# Design review: an antibody Fv against a Spiroplasma BspA family protein

The target is a BspA family leucine-rich repeat surface protein from an unclassified Spiroplasma.

Target sequence: MSKTNVYQKIVLKRVAIPDLSKWNVEKVIDMRSMFAGAEKFNQDLSDWDTSNVKDMNFMFYDAKKFNQDLSVWKVEKVIEYIDFFWNSGVTDIKKMPKFNN

Starting Fv, with heavy (H:) and light (L:) chains each numbered sequentially: VH: EVQLVESGGDLVKPGGSLKLSCAASGFTFISLLMSWVRQTPDKRLEWVATILDDGSLKYYPDTVKGRFTISRDNAKNTLYLQMSSLKSEDTAMYYCTRDAADSPGSTITLAYWGQGTSVTVSS VL: NIMMTQSPSSLAVSAGEKVTMNCKSSQSVYYFATGKNRLAWYQQKPGQSPKLLIYWASTRYSGVPDRFTGSGSGTDFTLTISSVQTEDLAVYYCHQSVESAPETFGGGTKLEIK

Modelled complex:
Amino acid sequence: MSKTNVYQKIVLKRVAIPDLSKWNVEKVIDMRSMFAGAEKFNQDLSDWDTSNVKDMNFMFYDAKKFNQDLSVWKVEKVIEYIDFFWNSGVTDIKKMPKFNN
Amino acid sequence: EVQLVESGGDLVKPGGSLKLSCAASGFTFISLLMSWVRQTPDKRLEWVATILDDGSLKYYPDTVKGRFTISRDNAKNTLYLQMSSLKSEDTAMYYCTRDAADSPGSTITLAYWGQGTSVTVSS
Amino acid sequence: NIMMTQSPSSLAVSAGEKVTMNCKSSQSVYYFATGKNRLAWYQQKPGQSPKLLIYWASTRYSGVPDRFTGSGSGTDFTLTISSVQTEDLAVYYCHQSVESAPETFGGGTKLEIK
């Protein structure tokens, strides 16, 4: 199992989340469920280099306050993004990463 | 072919406990949401629990919250439902269900159903 | 919770006839990210588990005959069987899986063949 679990453990288990906007994620391949259930998380991640990510399934599932514009993310290699914004604070399709359908 | 096989249903007394299992086979190991749905004797269908692909999030209706626990073992491709403090209202056929994907971003919820396992809660 | 109300509770028709049954949700079941209504129809034949017929309100699941048509949007949905066959004897359930509420089922419509 290849993993992004380090990021998930930080986000899911903390009441106060560190500033993740400065993190270097350029080598990350798997972001599955990374912010799932992060009820208070709403940081601007638009500067993340997501160009090598292949899996974003459930990434913001139930992230109830998350409402950031991720349309600029490079998602050309993403092959799965099931329920990416399910029950999140995002309700505007224009904020969705431009996934290949 | 996709198969979901439930087991562990039994006759139990009120206040008792029971653990249901669902063995899954015949599909890719891409983890998707799995659920338990029950059908009461009057034929009504009621959602009982859902668990996220990695087991990190679990959801229940108020009718079972605090009494039932859903879990999954992705290495064994097995879903569980631990039931405690059972009531006569919990008498039902319990179905294991699984999502499917229609495309990379689109899911078909409750696409696969097992044959069910019967739970009777009676004095 | 989103209440799902089906009508009629039962009906009987002759083979070859057209059947229409309805499902109404108390709230919208629309999901913005896909542009789909998260509404499904299930068929349960006697002694069997439910089987998926229609998802996203109007998309037939693999292997479902063309005589089954789902339609509707928002809160009002219809399942139509254009020419009922004897093997269509079943209870039909609608189901919503929209993000903001527990998944819920309608009470079912029982279809009998005269």

Every structure and outcome here is a model's prediction, and none comes from an experiment.

## 1. L:Tyr31His

According to the prediction, the L:Tyr31His variant binds worse than the starting design, which remains the reference, meaning the best design so far. In CDR-L1, L:Tyr31 rests against target Trp86 and hydrogen-bonds to its backbone (target residues carry no prefix). Histidine keeps the packing but loses the bond, probably because it cannot reach as far as the tyrosine hydroxyl. L:Phe32 also leaves Ile93, and a new hydrogen bond from L:Ser100 to Asn87 does not make up the difference.

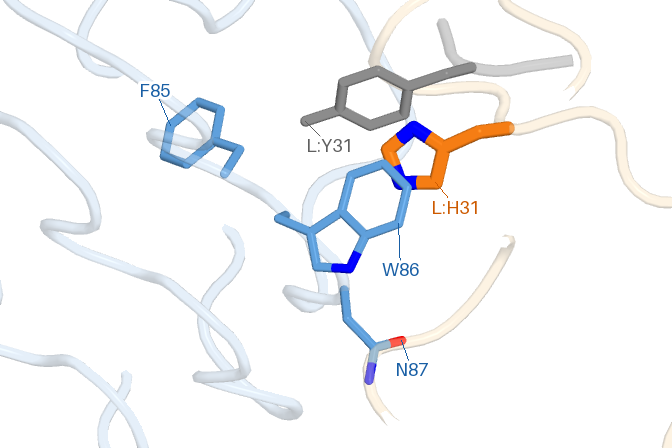
L:Tyr31His, with the old side chain in gray, the new one in orange, and target Phe85, Trp86 and Asn87 in blue. In every panel, a dashed line is a polar contact in that particular model; the discussion ignores those that don't recur across predictions.

## 2. H:Ser31Gly/L:Arg38Ser

H:Ser31Gly/L:Arg38Ser seems to hurt predicted binding severely, and the reference stands. Before the edits, H:Ser31 in CDR-H1 bonds to Arg32 through its backbone, and L:Arg38 in CDR-L1 lies against Trp86. The variant cannot be placed reliably on the target, so its contacts are unknown. Glycine may loosen the heavy-chain loop and serine may be too short to cover Trp86, but the two effects cannot be separated.

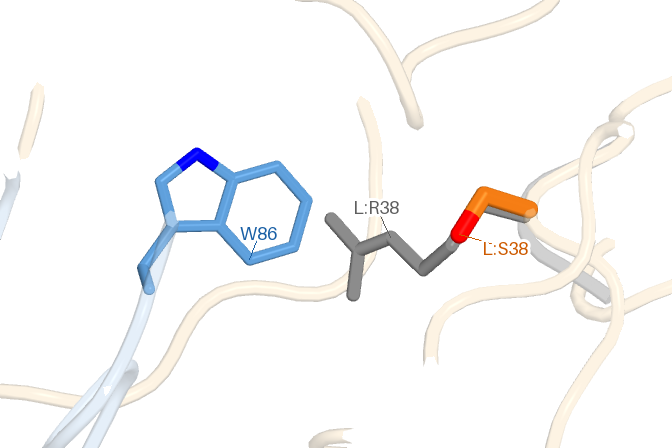
L:Arg38Ser beside target Trp86, with the variant laid onto the earlier design's pose.

## 3. L:Glu99Lys

In silico, the L:Glu99Lys variant's affinity improves, and it becomes the reference. This CDR-L3 position lies at the edge of the interface: glutamate only grazes Trp86, and lysine grazes Trp86 and Asn87. Such faint contacts do not explain the gain. The reversed charge might suit a site that includes acidic Asp62 and Asp83, although the lysine forms no salt bridge.

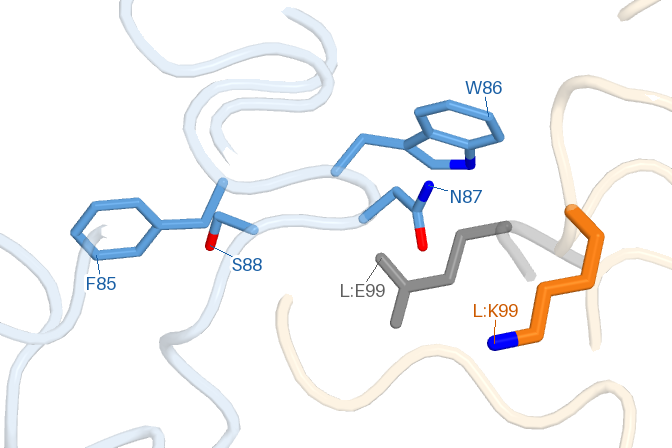
L:Glu99Lys with target Phe85, Trp86, Asn87 and Ser88.

## 4. H:Asp54Tyr/L:Tyr31Ser

The H:Asp54Tyr/L:Tyr31Ser variant is predicted to bind worse than the reference and is dropped. In CDR-H2, H:Asp54 only brushes Gln8 and Ser33, whereas tyrosine settles against Arg32, and the H:Ser31 backbone gains a bond to that arginine. On the light chain, serine loses both the packing and the hydrogen bond at Trp86, while L:Phe32 comes away from Val90, Asp92 and Ile93. Given variant 1, the loss of L:Tyr31 is the likelier cause.

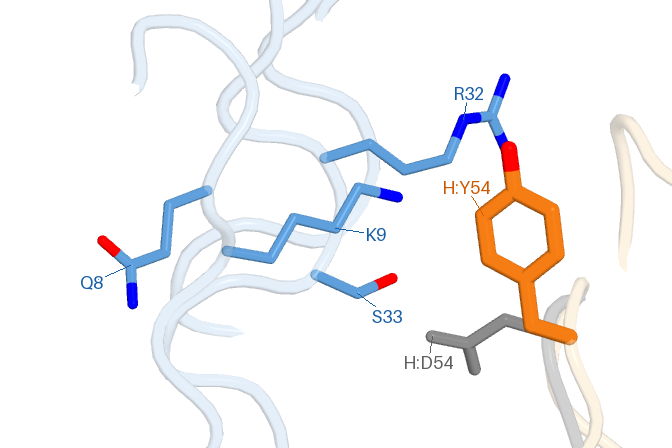
H:Asp54Tyr with target Gln8, Lys9, Arg32 and Ser33.

## 5. L:Tyr31Arg/L:Ser100Met

L:Tyr31Arg/L:Ser100Met appears to do great harm to modelled binding, so neither edit is kept. Both original residues touch Trp86, L:Tyr31 from CDR-L1 and L:Ser100 from CDR-L3. No dependable bound arrangement emerges for the variant. Trading the tyrosine ring for a flexible, charged chain is a plausible cause, though the larger methionine may contribute.

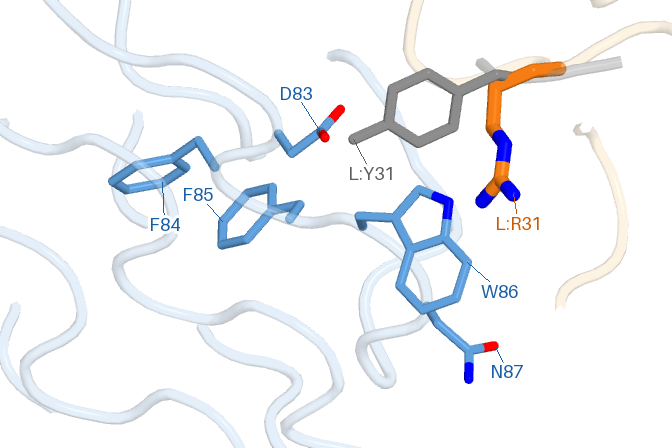
L:Tyr31Arg with the target stretch from Asp83 to Asn87.

## 6. H:Leu33Arg/L:Ser100Pro

The computed affinity of H:Leu33Arg/L:Ser100Pro improves over the reference, and both edits are carried forward alongside L:Lys99. In CDR-H1, arginine preserves leucine's packing against Phe58 and Tyr61, reaches Trp86 and adds a hydrogen bond to Tyr61. Its long aliphatic stem and flat, charged tip both suit aromatic neighbours.

Where L:Ser100 meets only Trp86, the proline ring fits against Tyr61, Asp62, Trp86 and Asn87, and it may also stiffen CDR-L3. Elsewhere, H:Leu57 picks up Tyr61 and the H:Ser31 backbone bonds to Arg32. Either edit could account for the gain.

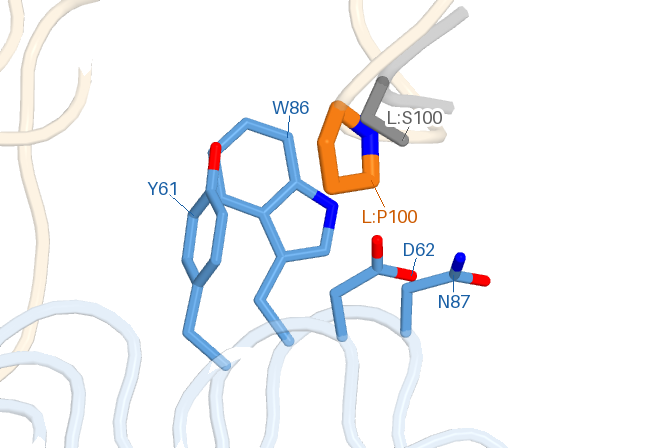
L:Ser100Pro with target Tyr61, Asp62, Trp86 and Asn87.

## 7. L:Tyr31Leu

According to the prediction, the L:Tyr31Leu variant binds worse, leaving the reference unchanged. Leucine cannot make tyrosine's hydrogen bond and hardly reaches Trp86. Next door, L:Phe32 loses Phe85, Val90 and Thr91, although H:Leu32 gains Ile82. Taken with the histidine result, this suggests that neither hydrophobicity nor a smaller ring is enough at this position.

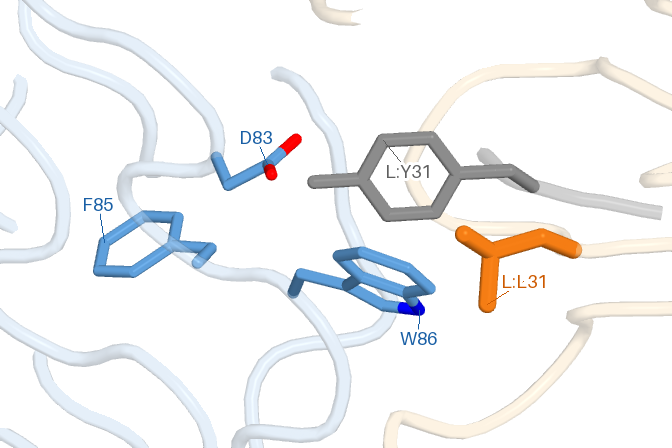
L:Tyr31Leu with target Asp83, Phe85 and Trp86.

## 8. H:Arg33Leu/L:Val29Leu

H:Arg33Leu/L:Val29Leu seems to make little difference to predicted binding, and the reference stays. Restoring H:Leu33 keeps the packing against Phe58 and Tyr61 but gives up Trp86 and the bond to Tyr61. H:Leu57 also loses Tyr61. Neither valine nor leucine at L:29, in CDR-L1, touches the target consistently. The result hints that proline supplies much of the gain in variant 6, unless L:Leu29 is masking the cost of removing arginine.

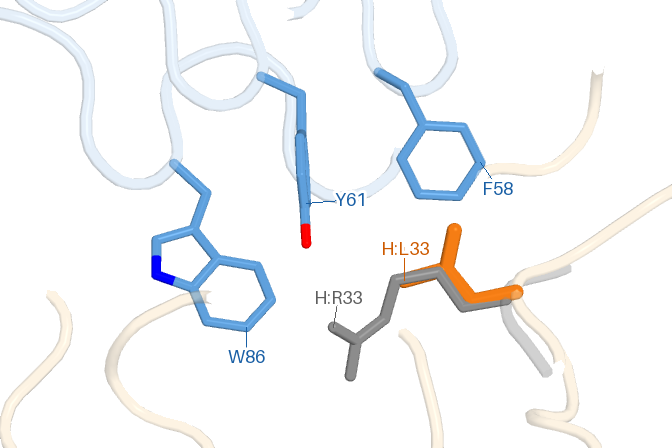
H:Arg33Leu with target Phe58, Tyr61 and Trp86.

## 9. H:Arg33Leu/L:Pro100Phe

In silico, affinity declines for H:Arg33Leu/L:Pro100Phe, and the pair is set aside. Phenylalanine keeps proline's contacts with Tyr61 and Trp86 but misses Asp62 and Asn87, while H:Leu33 holds only Phe58. H:Leu57 also leaves Tyr61, L:Phe32 leaves Met96 and L:Arg38 leaves Trp86. Because variant 8 tolerates the same heavy-chain edit, a poor fit of the bulky ring at L:100 is the more likely explanation.

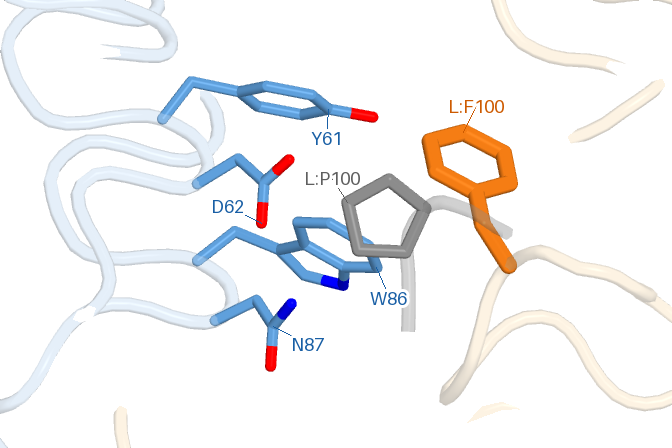
L:Pro100Phe with target Tyr61, Asp62, Trp86 and Asn87.

## 10. L:Ala33Pro/L:Pro100His

The L:Ala33Pro/L:Pro100His variant is predicted to bind far worse than the reference and is discarded. Histidine lies against Tyr61 and Trp86 and hydrogen-bonds to Tyr61 but, like phenylalanine, loses Asp62 and Asn87. At L:33, alanine and proline both merely skim Ile93 and Met96. Meanwhile, L:Phe32 loses Phe85 and Met96, and H:Arg33 loses Trp86. Adding a proline to CDR-L1 while removing one from CDR-L3 could disturb both loops, so neither edit can be singled out.

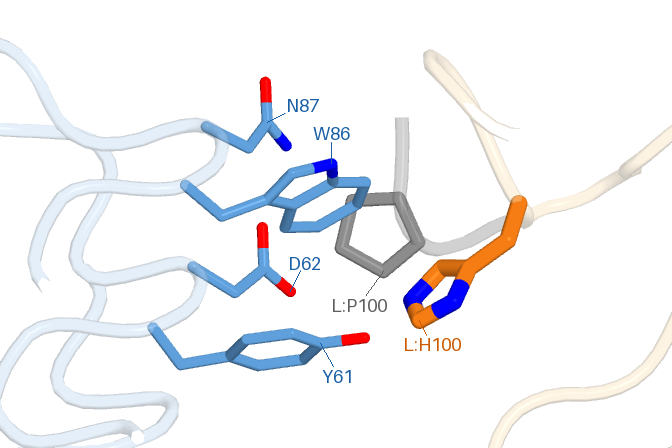
L:Pro100His with target Tyr61, Asp62, Trp86 and Asn87.

## 11. H:Asp53Leu

H:Asp53Leu seems not to matter for modelled binding, and the reference keeps aspartate. This CDR-H2 residue forms a salt bridge with Arg32, hydrogen-bonds to Ser33 and sits against Arg32 and Phe58. Leucine retains only Phe58, and the H:Ser31 backbone bond to Arg32 disappears too. These polar contacts may bring little net benefit, perhaps because the groups must shed water to form them.

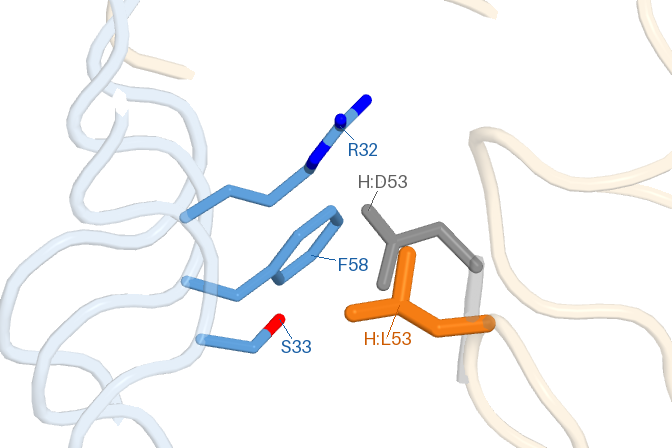
H:Asp53Leu with target Arg32, Ser33 and Phe58.

## 12. L:Phe32Tyr

The computed affinity of L:Phe32Tyr is on par with the reference, so phenylalanine stays. From CDR-L1, its ring covers Phe85, Val90, Thr91, Asp92, Ile93 and Met96. Tyrosine packs only against Thr91 but adds a hydrogen bond to the Val90 backbone. That polar anchor may compensate for the narrower packing.

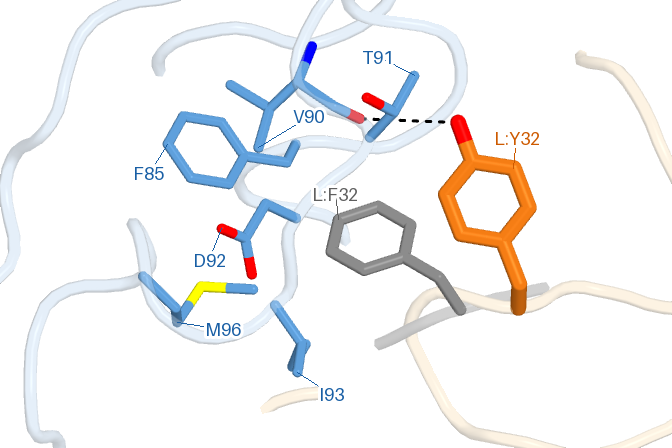
L:Phe32Tyr with target Phe85, Val90 to Ile93, and Met96.

## 13. H:Asp53Glu/H:Gly55Phe

According to the prediction, the H:Asp53Glu/H:Gly55Phe variant binds about as well as the reference and does not replace it. Glutamate carries the same charge as aspartate and reproduces its contacts with Arg32, Ser33 and Phe58. At H:55, also in CDR-H2, neither glycine nor phenylalanine makes a lasting target contact. H:Ser31 loses its bond to Arg32 and H:Arg33 loses Trp86, with no evident net cost.

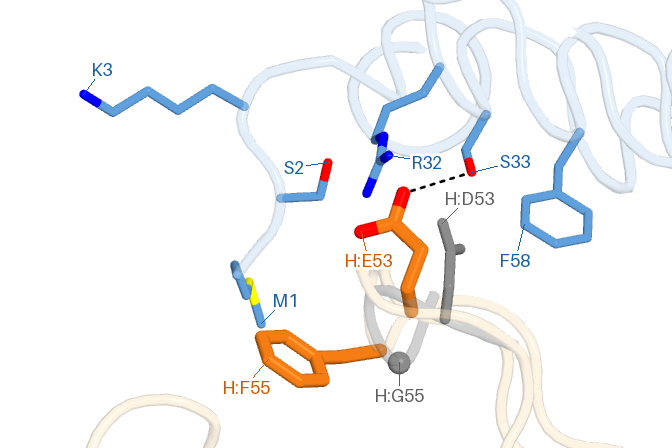
H:Asp53Glu/H:Gly55Phe with target Met1 to Lys3, Arg32, Ser33 and Phe58.

## 14. H:Arg33Gln/H:Asp53Glu

H:Arg33Gln/H:Asp53Glu appears to weaken predicted binding sharply and is not kept. Glutamine still hydrogen-bonds to Tyr61 but loses arginine's packing against Phe58, Tyr61 and Trp86. Glutamate keeps the Arg32 salt bridge, though not the Ser33 bond. On the light chain, L:Pro100 leaves Tyr61, L:Phe32 leaves Met96 and the L:Val98 backbone loses its bond to Trp86.

Since variant 13 tolerates H:Glu53, glutamine is the stronger suspect. Leucine and arginine at H:33 both lie against the aromatic patch, which suggests that packing matters more there than the hydrogen bond.

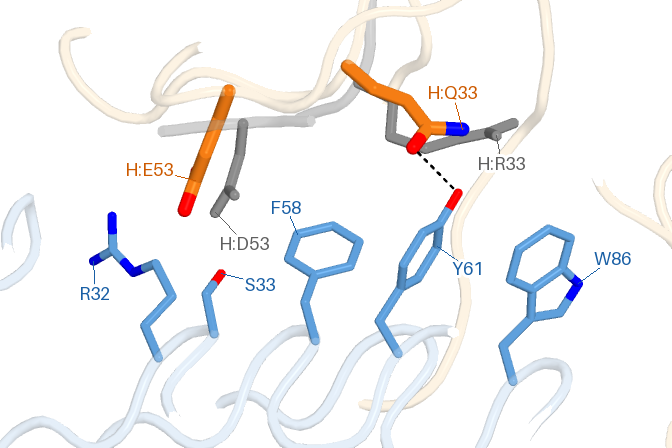
H:Arg33Gln/H:Asp53Glu with target Arg32, Ser33, Phe58, Tyr61 and Trp86.

## 15. H:Thr107Val/L:Val29Leu

In silico, affinity improves with H:Thr107Val/L:Val29Leu, and this variant becomes the reference. In CDR-H3, H:Thr107 touches Ile82 and hydrogen-bonds to Asp83. Valine has a similar shape, with a methyl in place of the hydroxyl, so it keeps Ile82 and gives up the bond. A fully nonpolar partner may suit Ile82 better. L:29 again has no consistent target contact, but an indirect contribution through CDR-L1 cannot be excluded.

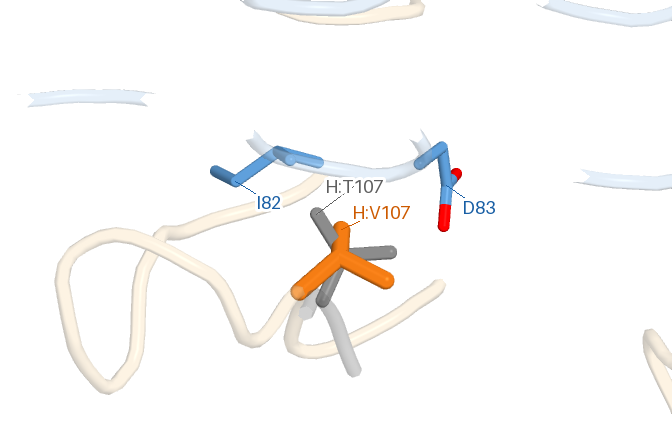
H:Thr107Val with target Ile82 and Asp83.

## 16. H:Asp99Gly/H:Gly105Ala

The H:Asp99Gly/H:Gly105Ala variant is predicted to bind far worse, and the reference holds. Both edits lie in CDR-H3. H:99 has no stable target contact before or after, while H:Ala105 presses on Tyr81 where glycine only brushes Tyr81 and Ile82. H:Arg33 gains a salt bridge to Asp83, but both it and H:Leu32 leave Phe58, and H:Leu57 leaves Tyr61. One reading is that H:Asp99 helps hold H:Arg33 in place; another is that the loop needs glycine's backbone freedom at H:105.

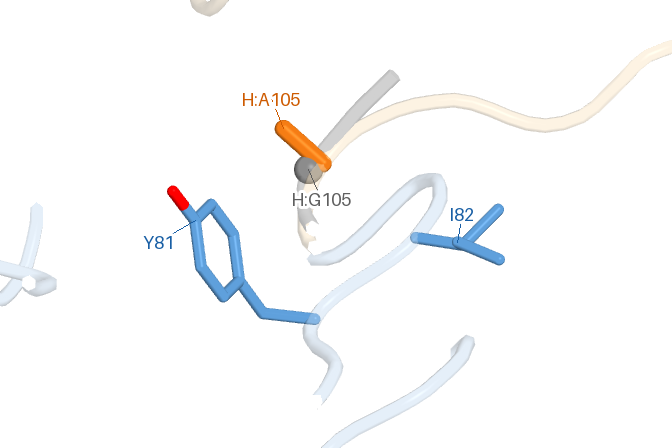
H:Gly105Ala with target Tyr81 and Ile82.

## The resulting design

The best design is variant 15, which carries H:Leu33Arg/H:Thr107Val/L:Val29Leu/L:Glu99Lys/L:Ser100Pro. It is predicted to bind far better than the starting Fv, with moderate confidence in the modelled interface.

Final sequence: VH: EVQLVESGGDLVKPGGSLKLSCAASGFTFISLRMSWVRQTPDKRLEWVATILDDGSLKYYPDTVKGRFTISRDNAKNTLYLQMSSLKSEDTAMYYCTRDAADSPGSVITLAYWGQGTSVTVSS VL: NIMMTQSPSSLAVSAGEKVTMNCKSSQSLYYFATGKNRLAWYQQKPGQSPKLLIYWASTRYSGVPDRFTGSGSGTDFTLTISSVQTEDLAVYYCHQSVKPAPETFGGGTKLEIK

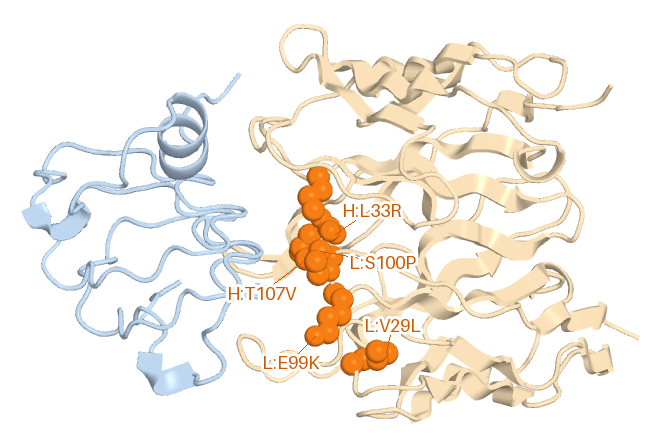
The final complex, with the target in pale blue, the binder in pale orange and the side chains that differ from the start as orange spheres.

## What this target wants from a binder

The predictions favor close packing around target Trp86. Tyrosine at L:31 supplies both a ring and a bond to the target backbone, and every variant that replaces it fares worse. L:Arg38 lies against Trp86 and, in the final design, pairs with Asp83, while the L:Val98 backbone adds a hydrogen bond to Trp86. Compact proline is favored at L:100, lysine over glutamate at L:99, and either phenylalanine or tyrosine at L:32.

On the heavy chain, the predictions favor covering Phe58 and Tyr61, a job shared by H:Leu32, H:Arg33, H:Leu52, H:Leu57 and H:Tyr59. H:33 appears to need a side chain that packs there, as arginine and leucine do. In CDR-H3, H:Pro104 bonds backbone to backbone with Tyr81 and Ile82, and small, nonpolar H:Val107 meets Ile82. H:53 is permissive despite its salt bridge.

The predictions argue most clearly against replacing L:Tyr31. On the weaker evidence of paired edits, they also discourage bulky residues at L:100, glutamine at H:33, shortening L:Arg38, and changing loop flexibility at H:31, H:99, H:105 or L:33. A new hydrogen bond or salt bridge is unlikely to help if it costs packing against Phe58, Tyr61 or Trp86.